User: The target is a RimJ/RimL family protein N-acetyltransferase from Clostridium.

Target sequence: MRRVESKDSDILFKWINDEEVIKNSRYMKGKSLEEFDEWFQKRINNKNVYMFILEKENNYIGQINFEIINREAIINYSIDREFRNKGFGKELVKYIQDFIYDELKDVEKIVAYIRNSNIPSIKVFESLGFISEIYEKDAVKLQNNISRDK

Starting minibinder: MTQKELEDALDDLYDEGVAILEEGNEIMDNYKGTEEEIKELLKKIKQLKEIGIKMKELIDQLLPDWIDMNKYFLVYEQIEEFEKSVKELINQ

This is the structural model for those sequences.
């Protein structure tokens, strides 16, 4: 796992326009290259946004990102279609739980919003202790309160 | 307005709302119960509600796919959570 850099724009552009990623996202459309470049520059320069990429043996496996709002982190992740259903989603989310716990002491809760139909993603979050609840007719809110020993 | 112009306006309001939340949380973290603190927190609630109304109007004019989930999170959840937290703090 490493922080996303500007050189990662091509792989992130591929993933944001992946049909399965778009289908499973509640609030995402595909982006033109110009729309993506503008969106990406804003996010990479935002102090409240954290973006990570999982890279193994010259393979780009997936990304996870979050934004901190009001001491809560809202998470998104996606896995390259060649690497789905191999446990990498859980690896990404677990890494972010540990990163937030260790490095971002002011963050009190982690949340994600997942389409009802995206059962694999819901199971990933639940396996890591997230509590699910119905958000709207087509989505589930997953949340995990961060308990700290001080 | 174009979809791009609406999106940019929504982004600007979002950034303003986040900044007000951060300022409010700082006041609550250092809360001593002064009259000045209470007035400032109540002012921020009013500002956030006004921002929320403006954001909802822009959201209604945008194609749904143009709106990031963080905008919905701010408008429909975090402003209300802030108000609840302020009222609980003031009333203890």
């Amino acid at each position: 796992m490493r922080r996303v850099e500007s050189k990662d724009s091509d792989i992130l552009f591929k993933w944001i326009n992946d049909e399965e990623v778009i289908k499973n996202s509640r609030y995402m459309k595909g982006k033109s290259l110009e729309e993506f470049d503008e969106w990406f520059q804003k996010r990479i320069n935002n102090k409240n946004v954290y973006m990570f990429i999982l890279e193994k043996e010259n393979n780009y496996i997936g990304q996870i990102n979050f934004e901190i709002i009001n001491r809560e982190a809202i998470i998104n992740y996606s896995i390259d279609r060649e690497f789905r259903n191999k446990g990498f989603g859980k690896e990404l989310v677990k890494y972010i739980q540990d990163f937030i716990y260790d490095e971002l002491k002011d963050v009190e809760k982690i949340v994600a919003y997942i389409r009802n139909s995206n059962i694999p993603s819901i199971k990933v979050f639940e396996s890591l202790g997230f509590i699910s609840e119905i958000y709207e007719k087509d989505a589930v809110k997953l949340q995990n309160n961060i308990s700290r020993d001080k | 307005m174009t979809q791009k112009e609406l999106e940019d306006a929504l982004d600007d309001l979002y950034d303003e709302g986040v900044a007000i939340l951060e300022e409010g949380n700082e006041i609550m973290d250092n809360y001593k119960g002064t009259e000045e603190e209470i007035k400032e927190l109540l002012k921020k609630i009013k500002q956030l509600k006004e921002i929320g109304i403006k954001m909802k109007e822009l959201i209604d004019q945008l194609l749904p796919d143009w709106i990031d989930m963080n905008k919905y999170f701010l408008v429909y959840e975090q402003i209300e959570e802030f108000e609840k937290s302020v009222k609980e703090l003031i009333n203890q």

All structures and binding effects discussed here are computed, not measured. How does a candidate with D29E and I67F fare?

Model: Predicted affinity is about unchanged, so the start remains the running best. Binder D29, in helix 1, forms a salt bridge with target R71, while loop residue I67 grazes target Y27. Glutamate keeps the charge, but the candidate cannot be placed reliably, so its contacts are unknown.

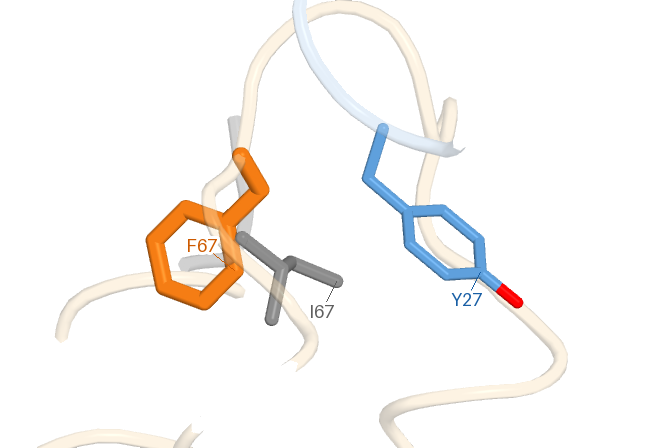
I67F near target Y27, with the old side chain gray, the new one orange and target residues blue. In every panel, a dashed line is a polar contact in that particular model; some don't hold up in repeat predictions, and the text doesn't count them.

User: What about Y14W with N25V?

Model: That pair comes out behind in the prediction. In helix 1, binder Y14 hydrogen-bonds to target E67 and rests against I69, while binder N25 hydrogen-bonds to target N70. Removing the hydroxyl and amide may cost those bonds, though the new arrangement is uncertain.

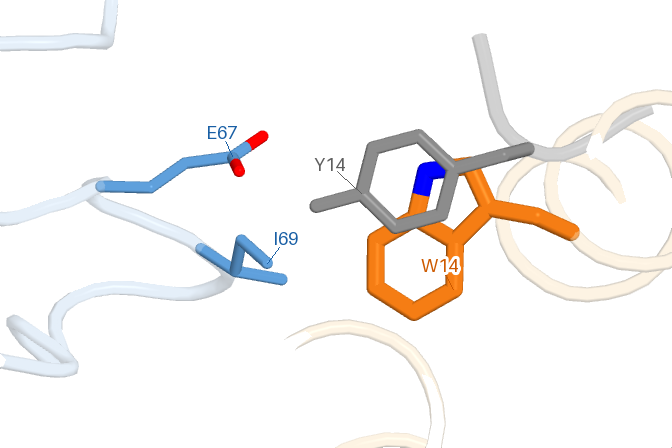
Y14W beside target E67 and I69.

User: And N25Y with I67M?

Model: The calculation has no real preference. Tyrosine replaces the amide that bonds to target N70, and methionine alters a marginal contact with target Y27. Without a dependable model of the complex, the tolerance is unexplained.

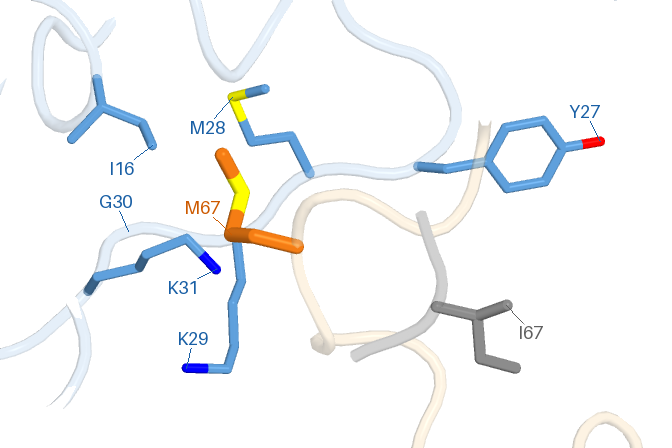
I67M laid onto the earlier design's pose, near target Y27, M28 and K29.

User: What does E77D do alone?

Model: It is expected to reduce affinity. Binder E77, in helix 3, hydrogen-bonds to target Y113 and pairs with target K141. Aspartate is one carbon shorter and may reach them less easily in this design, but its placement is unresolved.

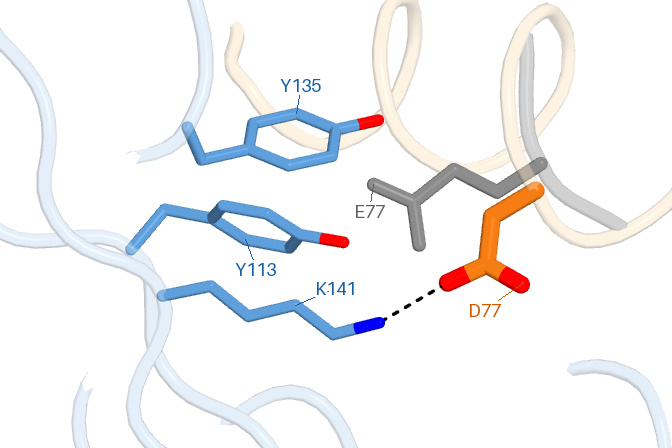
E77D with target Y113, Y135 and K141.

User: How about D15A and E77R?

Model: Predicted affinity falls. Binder D15, in helix 1, has no lasting target contact, whereas E77R reverses the charge facing target K141. Repulsion is plausible, although the geometry is uncertain and neither replacement is isolated.

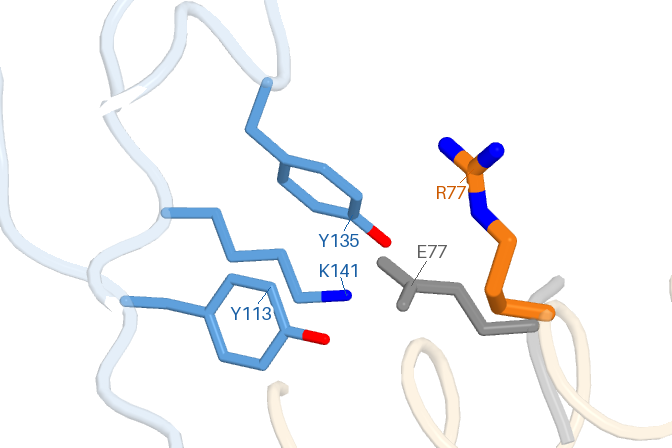
E77R with target Y113, Y135 and K141.

User: And D65L, M69W and E77I together?

Model: This candidate is less likely to bind, by the model. Originally, binder D65 in helix 2 lies against target K29, and binder M69 in helix 3 against target Y27 and Y113. Isoleucine cannot make E77's polar bonds, which may contribute, but no trustworthy structure emerges.

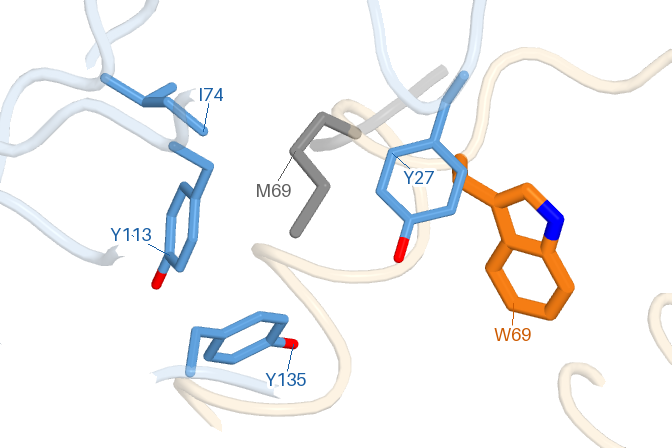
M69W laid onto the earlier design's pose, among target Y27, I74, Y113 and Y135.

User: What happens with W66G and K71R?

Model: Predicted affinity rises sharply, and both enter the running best. Binder W66 leans on target K29, whereas G66 makes a backbone-to-backbone hydrogen bond with target Y27, perhaps because glycine lets the loop approach closely. In helix 3, binder K71 has no stable partner, but R71 forms a salt bridge with target E67. Binder N70 also gains a hydrogen bond to target R26. Either replacement, or both, could be responsible.

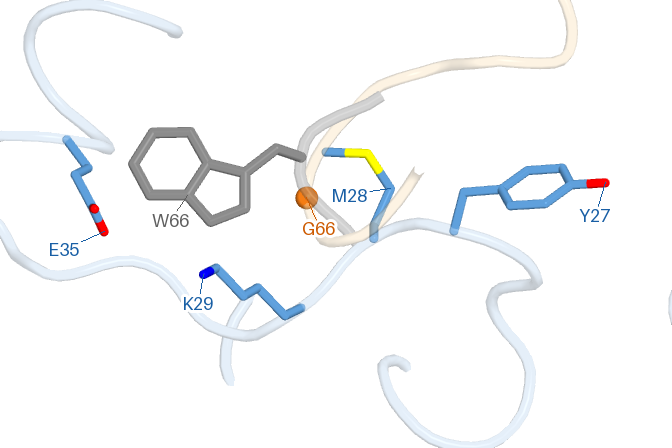
W66G near target Y27, M28, K29 and E35.

User: What about adding Y14F, D65Y and E77D?

Model: The trio is strongly favored by the calculation and becomes the running best. Binder F14 still contacts target I69 but gives up the hydrogen bond to target E67. Binder Y65 only brushes target K29, losing a salt bridge. Binder D77 retains the bonds E77 now makes to target Y113, Y135 and K141, and adds packing against Y135.

Elsewhere, binder L74 gains contact with target Y113, and binder G66 loses its bond to target Y27. Since E77D alone is disfavored in the starting design, either its surroundings now suit it or the other replacements outweigh it.

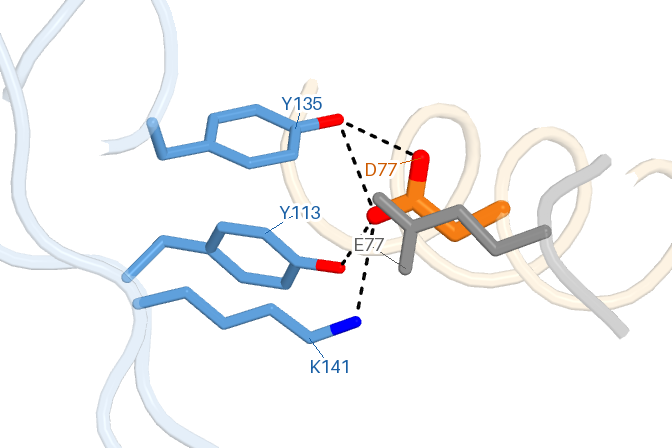
E77D beside target Y113, Y135 and K141.

User: How do G66Y and D77I fare?

Model: They come out far behind in the prediction. Binder G66, now backbone-bonded to target K29, gives way to a tyrosine resting on target M28. Binder I77 merely skims target Y135, and binder D68, M69 and F73 lose contacts with the target's Y27–M28 loop. Losing the carboxylate's bonds and disturbing the loop could both matter.

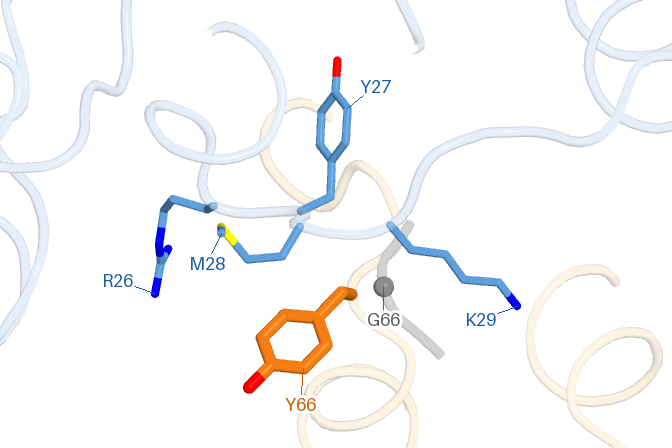
G66Y against target R26, Y27, M28 and K29.

User: And I67K?

Model: Predicted affinity holds about level, and I67 stays. Its backbone bond to target Y27 disappears, lysine sits near the positive target K31, and binder M69 leaves target Y27. These seemingly unhelpful changes do not explain the tie.

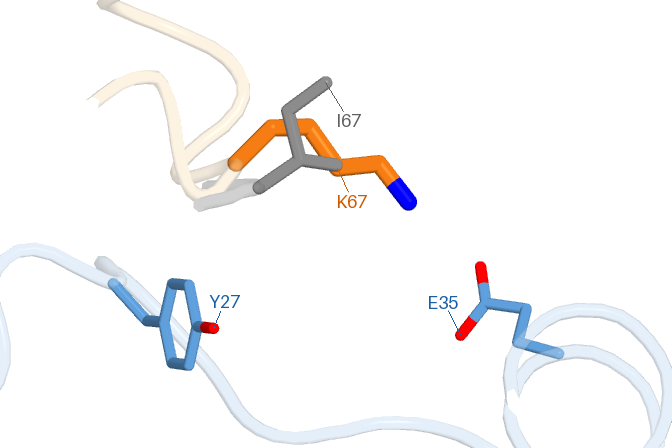
I67K near target Y27 and E35.

User: What does D77N do?

Model: It is disfavored by the calculation. Asparagine is similar in size but neutral: the salt bridge to target K141 goes, and the hydrogen bonds to target Y113 and Y135 fade to glancing contacts. Binder M69 and L74 also lose packing. This suggests that the charge itself matters.

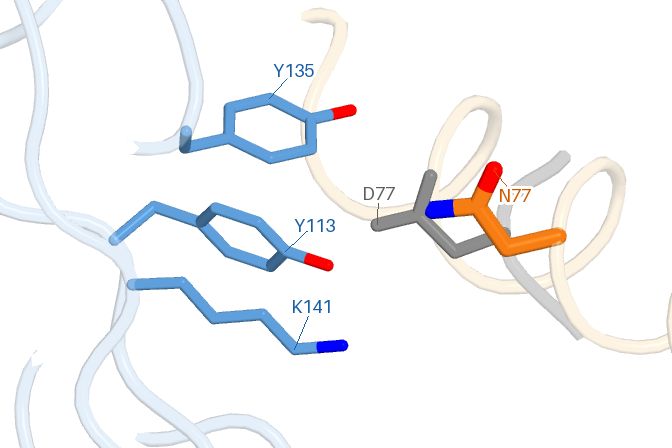
D77N with target Y113, Y135 and K141.

User: What about D68Q, N70W and Q78E?

Model: Predicted affinity falls steeply. Binder loop position 68 shifts from target M28 to Y27. Binder W70 lies against target R26, Y113 and A139 but lacks asparagine's hydrogen bond to R26. In helix 3, binder Q78 hydrogen-bonds to target N70, E72 and the I69 backbone, whereas E78 puts a negative charge beside target E72. Lost bonds and repulsion are likely causes, in unknown shares.

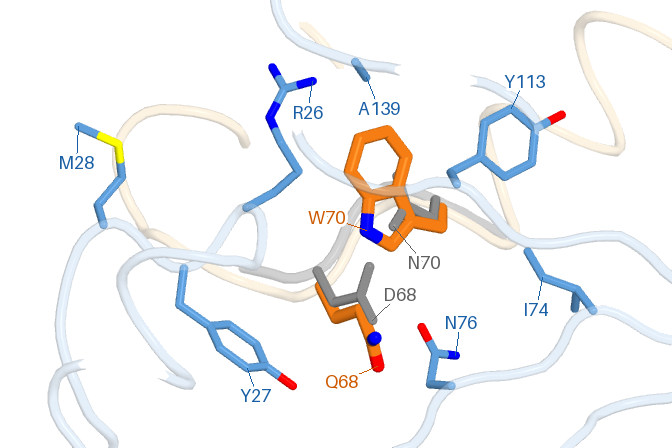
N70W and D68Q near target R26, Y27, M28, Y113 and A139.

User: And E22L, L63Q and D77W?

Model: These are expected to reduce affinity. Binder position 22, in helix 1, keeps touching target N70. In helix 2, Q63 loses leucine's contact with target Y27, while binder W77 holds none of aspartate's partners. That fits a need for an acid at 77, though binder G66 and D68 lose contacts too.

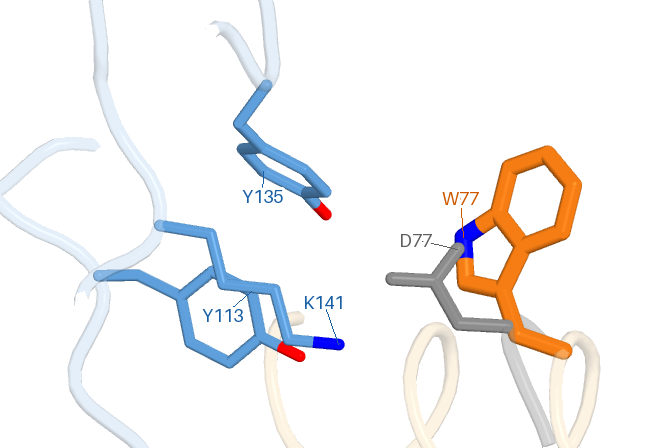
D77W with target Y113, Y135 and K141.

User: How does I67Q compare?

Model: It is about as likely to bind, by the model, and is not kept. The bond to target Y27 survives, presumably because it uses the backbone, although binder Q78 loses packing against target N70.

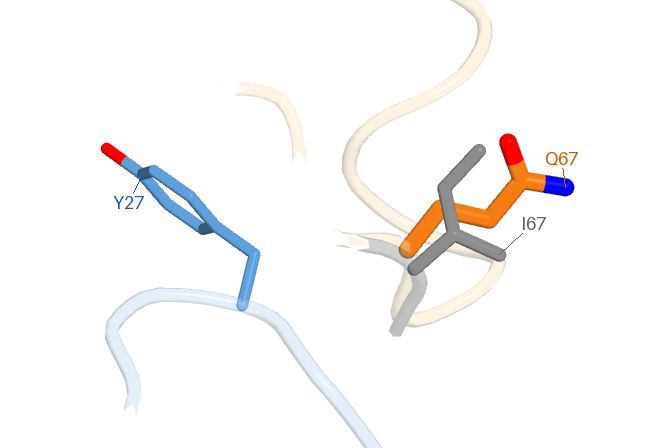
I67Q beside target Y27.

User: What about E35P?

Model: The prediction is essentially a draw, leaving the running best unchanged. Neither residue at this helix 2 position steadily contacts the target. Proline can disrupt helices, but seems tolerated here.

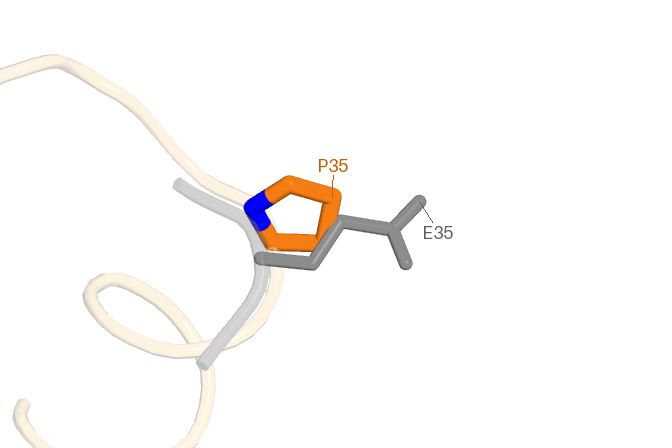
E35P, with no target residue close enough to draw.

User: And Y76L?

Model: It is expected to enhance affinity and joins the running best. Neither side chain has a persistent target contact, so contacts do not explain the gain. An indirect effect on helix 3, next to binder D77, is possible.

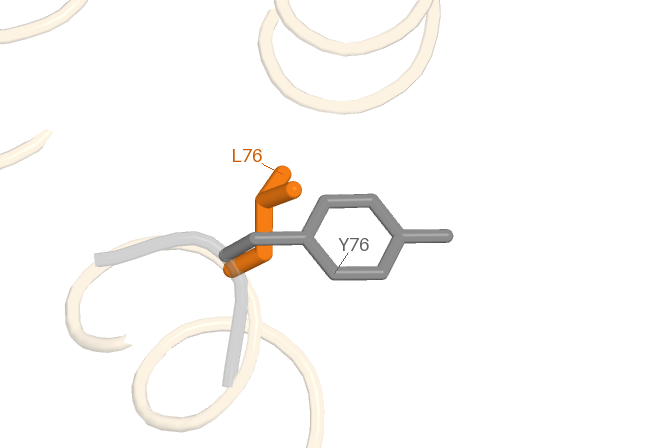
Y76L, with no target residue near enough to show.

User: What do F14A and N25Y do?

Model: The candidate comes out behind in the prediction. Alanine loses the ring's contact with target I69, and binder Y25 trades a hydrogen bond to target N70 for faint contact with target N70 and R71. The earlier tie involving N25Y points toward F14A, but comes from a different design.

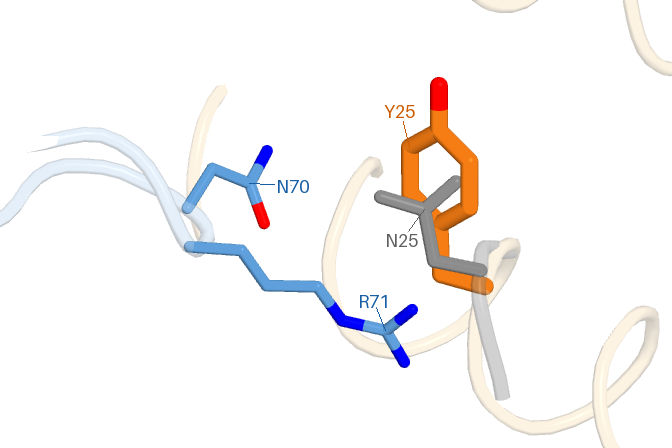
N25Y near target N70 and R71.

User: How about N25T with E26Y?

Model: Predicted affinity hardly moves, and neither is carried forward. Binder T25 preserves the hydrogen bond to target N70 and touches target R71, so another small polar residue seems to serve. Its neighbor Y26 loses only a slight contact with target R71, while binder L21 gains one with target N70.

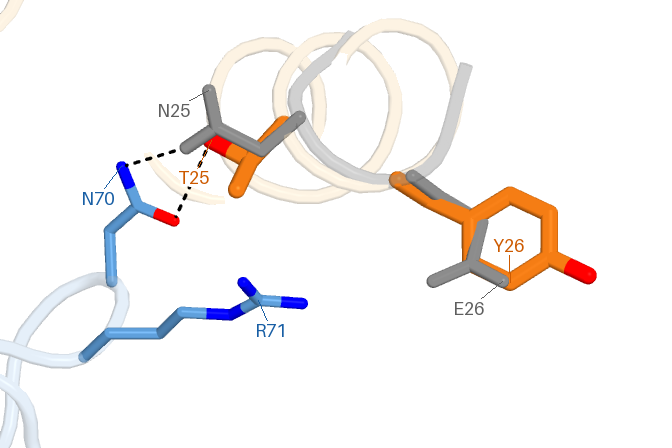
N25T and E26Y near target N70 and R71.

User: Which design is best overall?

Model: The one carrying Y14F, D65Y, W66G, K71R, Y76L and E77D. It comes out far ahead of the start in the prediction, with a confidently modelled interface.

Its sequence: MTQKELEDALDDLFDEGVAILEEGNEIMDNYKGTEEEIKELLKKIKQLKEIGIKMKELIDQLLPYGIDMNRYFLVLDQIEEFEKSVKELINQ

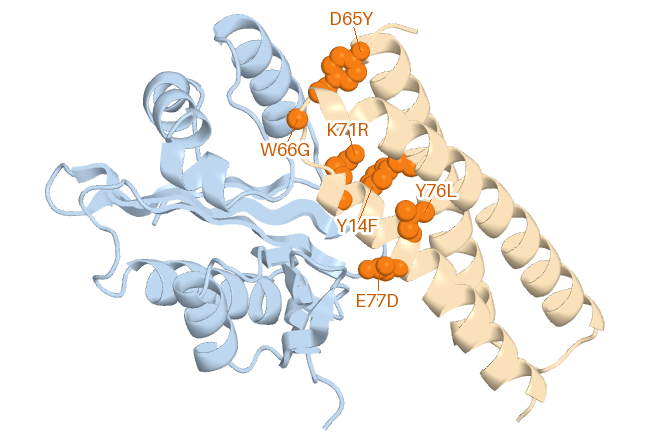
The whole final complex, with the target pale blue, the binder pale orange and side chains that differ from the start as orange spheres.

User: What does this target want from a binder?

Model: The predictions favor an interface centered on helix 3. Binder position 77 wants an acid, aspartate in this design, facing target Y113, Y135 and K141. Around it, the favored design has neutral amides at 70 and 78 for target R26 and E72, arginine at 71 for target E67, and hydrophobic M69, F73 and L74 covering the target patch around Y27, I69 and Y113.

The binder's loop uses its backbone against the target, with glycine favored at 66 and latitude at 67. Helix 1 contributes phenylalanine at 14 against target I69, a small polar residue at 25 for target N70, and an acid at 29 for target R71.

The clearest thing to avoid is a neutral or positive residue at binder position 77. Bulky aromatics at 66 or 70, an acid at 78 and alanine at 14 also look unfavorable, though that evidence comes from combined replacements.